We began with a 92-residue minibinder set against the KH-like domain of the GTPase Der from Desulforamulus reducens. Every structure and every change in binding here was computed, not measured.

Target: KRVATADLNNLIREATQHNPPPADKHRRLKIFYATQGGVKPPTFILFVNEPEIMHFSYQRYLENKIRDTYGFKGTPIRFFLRKRE

Starting binder: SEEEEDDTEEERKEKRKSVRILAKALEEIKEEVDNGKFNNDNMIAYLKTLLSVAPKKHKKRIRRLIREAYKMSISELYEEAREVVRKIRRDQ

The two are predicted to dock like this:
């Protein structure tokens, strides 16, 4: 199943507005762009300011938002982070 | 921008990989453009992401497309983005 890119980006924006990412000492995680890179399994790539400050619990929050919205029940999804400055 | 003068070879390799990912994304965006589900604001977000990972020689053209995005239809902007990505990929 392929999620439309515009819809995915709207979902991520809304999810981060509702529950902002936790701040690190010097930086807050910023998610600039999202794309789906695969379907078997569903694979999502996020472009972020700093991949190393993504908390595991926040990544799970985003994964759950995607699952809840698009119905990937019982399907593992993959998340990959890419740095964008 | 100044980050390109400081890029290590590993950073350049990662940026090339990001360009490849964004090129594939653009191919998949075509259907959304054709169906009226992808607009100029969506493309500006794409272009800003491409700008951050593009080689220095291509950044000026990408910045111009972002500035002029609302002077084009989404179809025209898509084709301009496609051409820029094509040129970046040929240089890599």
């Amino acid at each position: 199943k392929r999620v439309a890119t515009a819809d995915l980006n709207n979902l991520i924006r809304e999810a981060t507005q509702h529950n902002p990412p936790p701040a690190d000492k010097h930086r807050r995680l910023k998610i600039f762009y999202a794309t789906q890179g695969g379907v078997k399994p569903p694979t999502f790539i996020l472009f972020v300011n700093e991949p190393e400050i993504m908390h595991f619990s926040y990544q799970r929050y985003l994964e759950n938002k995607i699952r809840d919205t698009y119905g990937f029940k019982g399907t593992p999804i993959r998340f990959f982070l890419r740095k964008r400055e | 921008s100044e980050e390109e003068e400081d890029d290590t070879e590993e950073e350049r390799k990662e940026k090339r990989k990001s360009v490849r990912i964004l090129a594939k994304a653009l191919e998949e965006i075509k259907e959304e453009v054709d169906n009226g589900k992808f607009n100029n604001d969506n493309m500006i977000a794409y272009l800003k992401t491409l700008l951050s990972v593009a080689p220095k020689k291509h950044k000026k053209r990408i910045r111009r497309l972002i500035r002029e995005a609302y002077k084009m239809s989404i179809s025209e902007l898509y084709e301009e983005a496609r051409e820029v990505v094509r040129k970046i990929r040929r240089d890599q």

The binder's first helix lay across the target's strands, with Ile21 and Leu22 covering a hydrophobic patch formed by target Tyr33, Ile45 and Phe47. On either side, binder Glu14 paired with target Arg82, and binder Glu32 met the start of a target helix. The second binder helix reached target Tyr33, Phe47 and Arg84.

## Round 1

Glu9Pro changed a residue with no steady target contact, and Ser18Asp replaced a serine hydrogen-bonded to target Arg82. Predicted affinity was higher, and both mutations were kept. Asp18 formed a salt bridge with that arginine and touched target Phe47, making charge pairing the likelier explanation, though the proline was not tested separately.

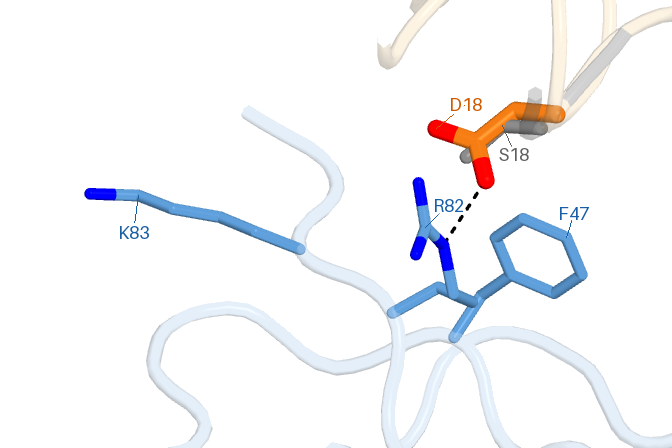
Ser18Asp beside target Phe47 and Arg82, with the old side chain gray, the new one orange and target residues blue. In every panel, a dashed line is a polar contact in that particular model; the description keeps to bonds found in a majority of the models.

## Round 2

Glu14Asp and Asp18Leu altered both acids paired with target Arg82. They were predicted to impair binding and were dropped. Asp14 kept its salt bridge, while Leu18 lay against target Ile45, Phe47 and Arg82. Hydrophobic contact probably could not repay the lost charge pair.

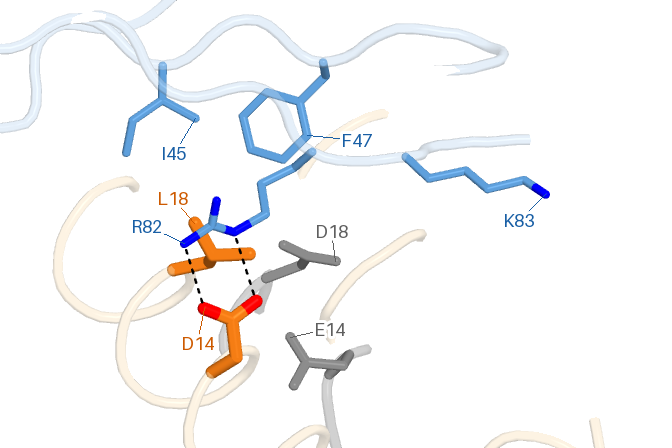
Asp18Leu and Glu14Asp near target Ile45, Phe47 and Arg82.

## Round 3

Glu3Arg, outside the interface, came with Glu32Leu and Thr49Val. Glu32 had hydrogen-bonded to the backbone of target Thr5 and Ala6, and Thr49 to target Arg84. Predicted affinity was far lower, so the running best stood. The variant could not be placed reliably, leaving the loss of hydrogen-bonding side chains only a plausible cause.

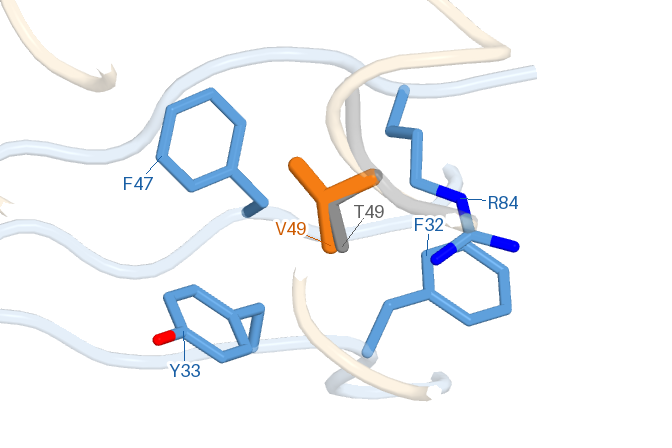
Thr49Val, overlaid on the earlier design's pose, near target Tyr33, Phe47 and Arg84.

## Round 4

Asp18Glu, Glu28Ala and Glu32Val changed acids that had engaged target Arg82, Arg2 and Thr5, respectively. The trio was predicted to impair binding severely and was discarded. With no trustworthy pose, contacts could not explain this, although Glu32 had again given way to a hydrophobic residue.

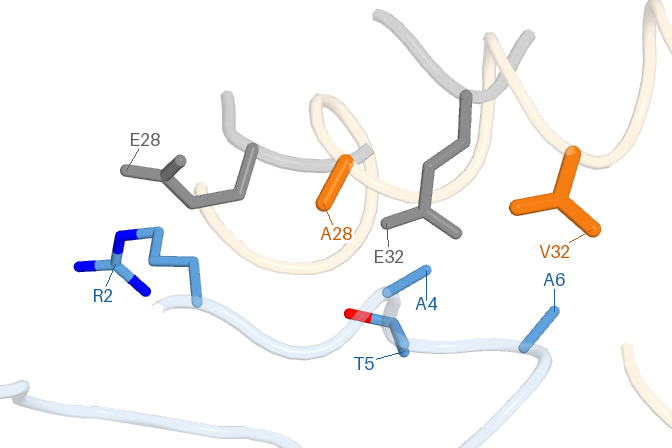
Glu32Val and Glu28Ala with target Arg2, Ala4, Thr5 and Ala6.

## Round 5

Glu14Pro replaced a partner of target Arg82, while Glu32Asp shortened the side chain bonded to target Thr5 and Ala6. Predicted affinity fell far below the running best. Pro14 scarcely reached the arginine, and Asp32 lost its hydrogen bonds, touching only target Ala4. Either loss could have mattered; aspartate kept the charge but apparently lacked the reach.

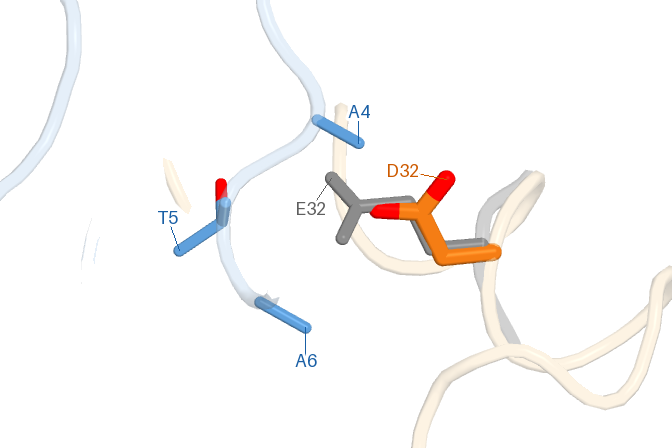
Glu32Asp beside target Ala4, Thr5 and Ala6.

## Round 6

Glu28Asn replaced an acid salt-bridged to target Arg2, while Ala45Pro and Tyr46Phe changed residues resting on target Tyr33. The combination was predicted to improve binding and became the running best. All three kept their neighbors, minus the salt bridge, and binder Ser52 gained a hydrogen bond to the backbone of target Glu85. Perhaps the second helix settled better, but no single mutation could be credited.

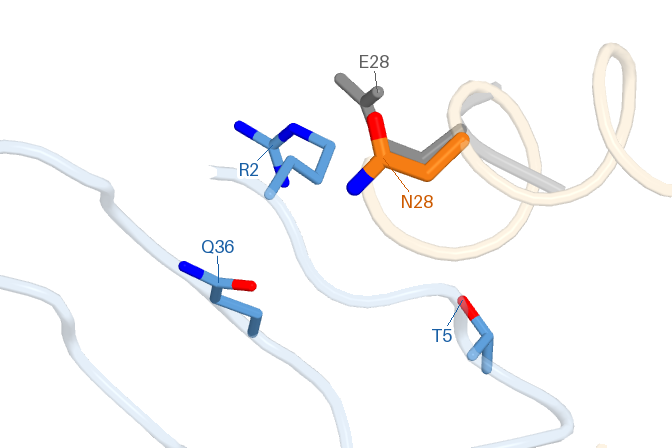
Glu28Asn near target Arg2, Thr5 and Gln36.

## Round 7

Glu14Gly and Glu32Gln removed the charges facing target Arg82 and the backbone of target Thr5 and Ala6. Predicted affinity was much lower, and neither was kept. Gly14 lost the salt bridge; Gln32 held the backbone bonds but not the bond to the threonine's side chain. Exposed backbone amides at a helix start generally favor an acid, and glycine may also have loosened the binder's helix.

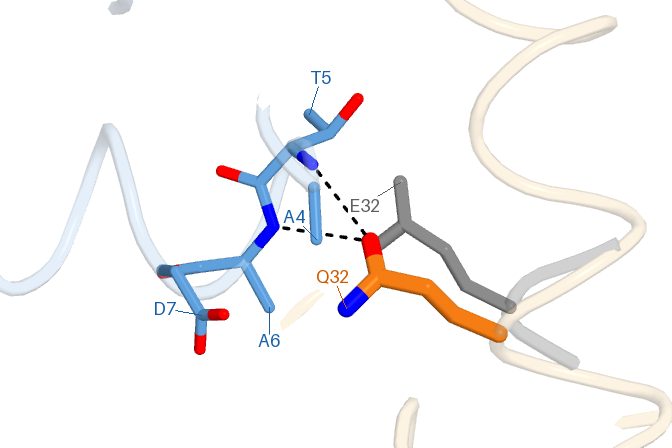
Glu32Gln beside target Ala4, Thr5, Ala6 and Asp7.

## Round 8

Ala25Ser added a hydroxyl to a small residue nestled against target Thr35. This lone mutation was predicted to improve binding and was carried forward. Ser25 hydrogen-bonded to target Tyr33 and Thr35, probably satisfying polar groups with little added bulk. Elsewhere, binder Lys37 gained a salt bridge to target Asp7.

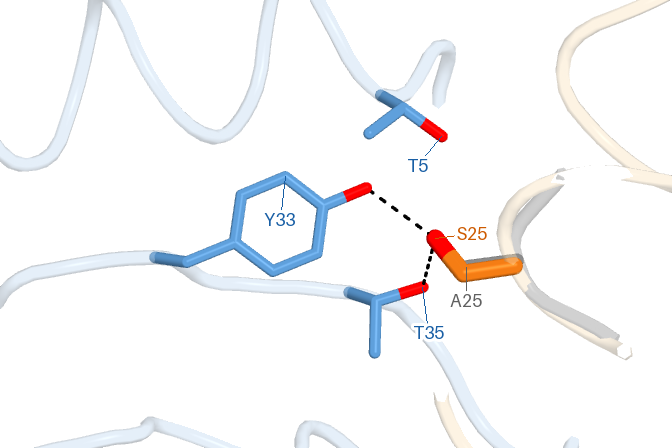
Ala25Ser among target Thr5, Tyr33 and Thr35.

## Round 9

Thr49Trp replaced a residue that touched target Phe47 and hydrogen-bonded to target Arg84. Predicted affinity dropped steeply, so threonine stayed. Tryptophan spread across more of the target, but the hydrogen bond vanished, as did binder Ser52's bond to target Glu85. Its bulk likely disturbed the surrounding fit.

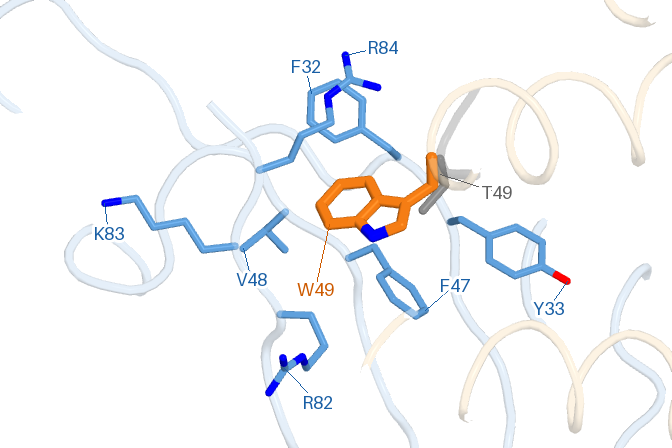
Thr49Trp with target Phe32, Phe47, Arg82 and Arg84.

## Round 10

Ser25Val, Asn28Gln and Phe38Ser came together. Ser25 had bonded to target Tyr33 and Thr35, Asn28 had touched target Arg2, and Phe38 had covered target Thr5 and Ala6. The set was predicted to impair binding and was dropped. Gln28 gained hydrogen bonds, but these were probably outweighed as Val25 lost the serine's bonds and Ser38 left the interface.

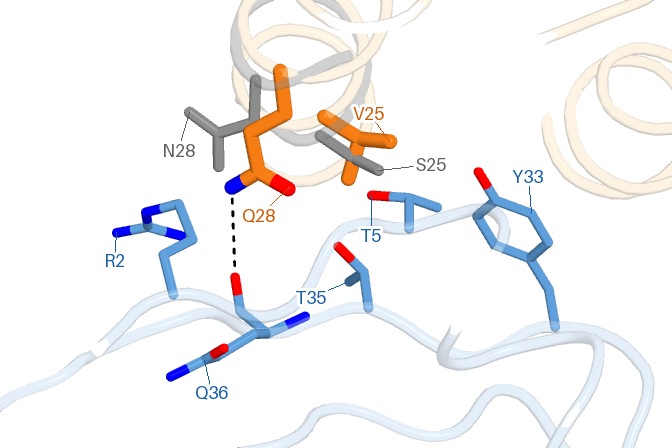
Ser25Val and Asn28Gln near target Arg2, Tyr33, Thr35 and Gln36.

## Round 11

Ile21Met changed a residue seated on target Ile45, Phe47 and Arg82, and Ile29His one touching target Thr5. Predicted affinity was far lower, and both isoleucines stayed. Met21 lost contact with the phenylalanine. His29 bonded to target Tyr33, but target Thr5 lost its side-chain bond to binder Glu32 and its contact with binder Phe38, suggesting that histidine unsettled this corner.

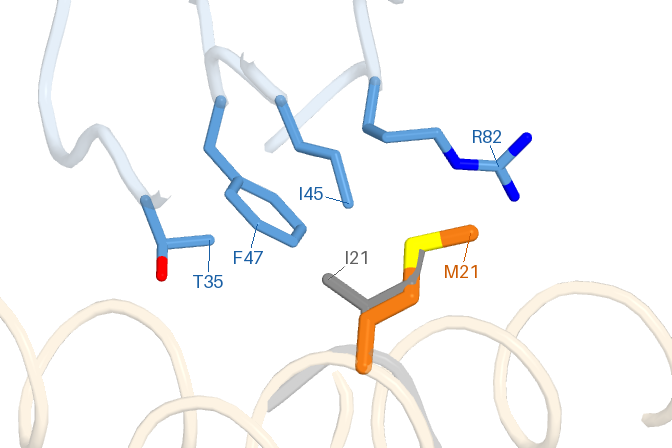
Ile21Met beside target Ile45, Phe47 and Arg82.

## Round 12

Next came Ile21Trp on the hydrophobic patch, Phe38Lys over target Thr5 and Ala6, and Pro45Trp, where proline only grazed target Tyr33. They were predicted to impair binding greatly, and none was retained. Trp21 traded target Phe47 and Arg82 for Gly37, Lys38 made no lasting contact, and Trp45 reached target Arg13 and Tyr33. The large rings apparently could not replace the original packing.

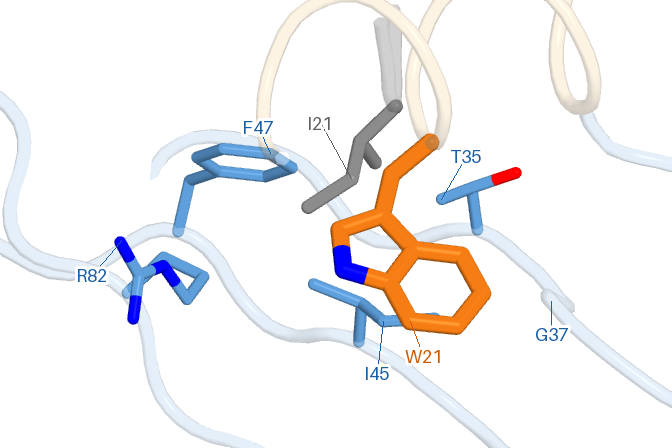
Ile21Trp with target Gly37, Ile45, Phe47 and Arg82.

## Round 13

Lys17Asp altered a residue just brushing target Arg82, and Ser25Gln lengthened the one bonded to target Tyr33 and Thr35. Predicted affinity was much lower, leaving the running best unchanged. Gln25 bonded only to the threonine, binder Glu14 lost its salt bridge, and binder Ile21 slipped off target Phe47 and Arg82. Glutamine may have wedged the helix away.

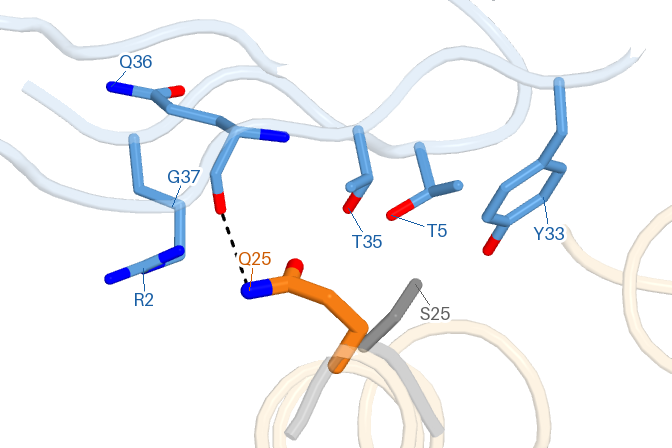
Ser25Gln near target Tyr33, Thr35 and Gln36.

## Round 14

Glu14Asp, Asn28Gln and Lys37Leu changed the partners of target Arg82, Arg2 and Asp7, respectively. Predicted affinity was about the same, and they were not adopted. Asp14 preserved its interactions, Gln28 bonded to target Arg2 and the Gln36 backbone, and Leu37 gave up the salt bridge. These effects were presumably small or offsetting.

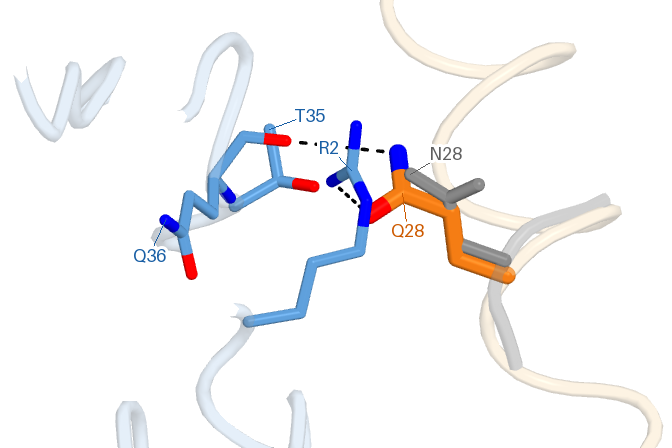
Asn28Gln beside target Arg2, Thr35 and Gln36.

## Round 15

Asn42Val changed a residue skimming target Ala6 and Asn10, and Ser52Asn one contacting target Arg84 and Glu85. The pair was predicted to impair binding and was set aside. Val42 met target Ala6 and Asn9, and Asn52 kept the serine's contacts. Binder Lys37 lost its salt bridge, but that had been tolerated before, so the contacts offered no clear explanation.

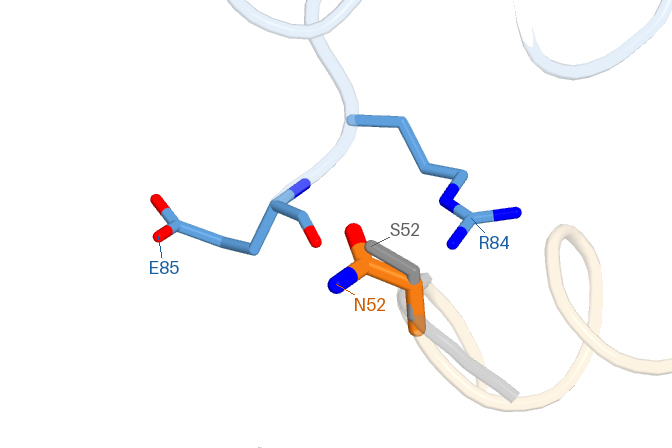
Ser52Asn beside target Arg84 and Glu85.

## Round 16

Ile21Leu, Asn28Arg and Phe38Met changed residues lying on the hydrophobic patch, target Arg2, and target Thr5 and Ala6, respectively. Predicted binding was essentially unchanged, and the running best remained. Leu21 lost target Phe47, Met38 held only target Ala6, and Arg28 sat beside a like charge. Similarly sized hydrophobic residues seemed adequate, perhaps helped by a new hydrogen bond from binder Asn42 to target Asn10.

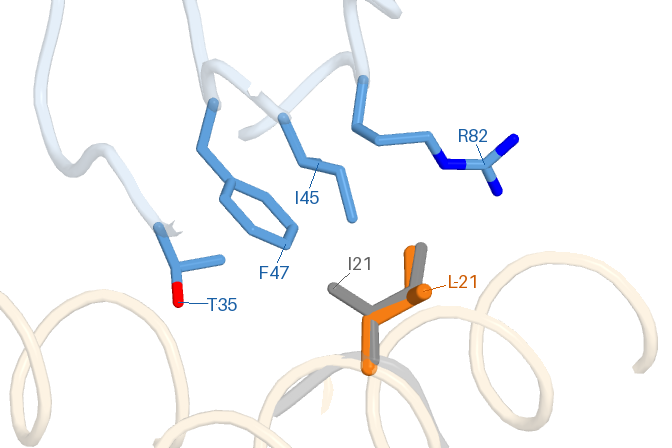
Ile21Leu near target Ile45, Phe47 and Arg82.

## Round 17

Asn28Gln, on its own, lengthened the amide resting against target Arg2. Predicted affinity held about level, so asparagine stayed. Gln28 hydrogen-bonded to that arginine and the backbone of target Gln36, but these bonds may simply have replaced bonds to water.

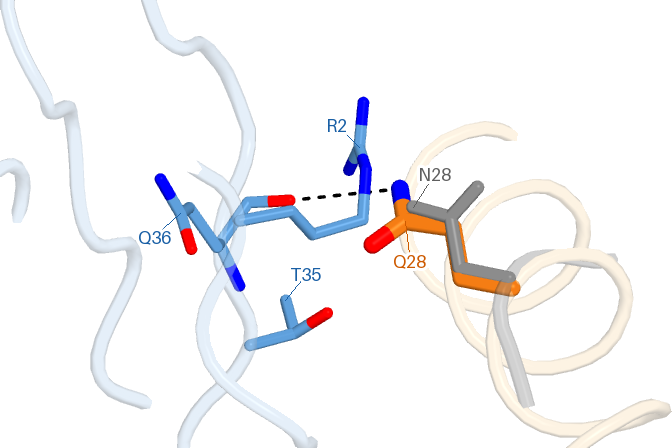
Asn28Gln with target Arg2, Thr35 and Gln36.

## What the predictions favored

The overall best came from round 8, carrying Glu9Pro, Ser18Asp, Ala25Ser, Glu28Asn, Ala45Pro and Tyr46Phe. Its predicted affinity was far higher than the starting design's, and its interface was modelled with confidence.

Final binder: SEEEEDDTPEERKEKRKDVRILAKSLENIKEEVDNGKFNNDNMIPFLKTLLSVAPKKHKKRIRRLIREAYKMSISELYEEAREVVRKIRRDQ

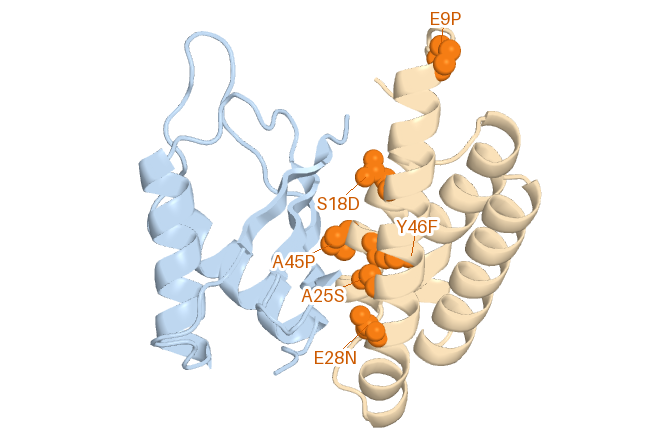
The final complex, with the target pale blue, the binder pale orange and side chains that differ from the start as orange spheres.

The predictions favored a hydrophobic center between acidic anchors. At one end, acids at binder positions 14 and 18 paired with target Arg82. At the other, binder Glu32 capped a target helix; every replacement, always made alongside other mutations, came with far lower predicted affinity. Binder Ile21, Leu22, Ile29, Phe38 and Phe46 supplied the packing, with leucine at 21 and methionine at 38 tolerated together. Small hydroxyl side chains suited binder position 25, facing target Tyr33 and Thr35, and positions 49 and 52, facing target Arg84 and Glu85. Position 28 accepted several polar residues.

The predictions argued against tryptophan at 49 and, less directly, against stripping the acidic anchors, adding bulk at 21 or 25, or putting polar residues at 29 or 38. Extra contacts were no assurance of higher predicted affinity, especially when they displaced existing ones.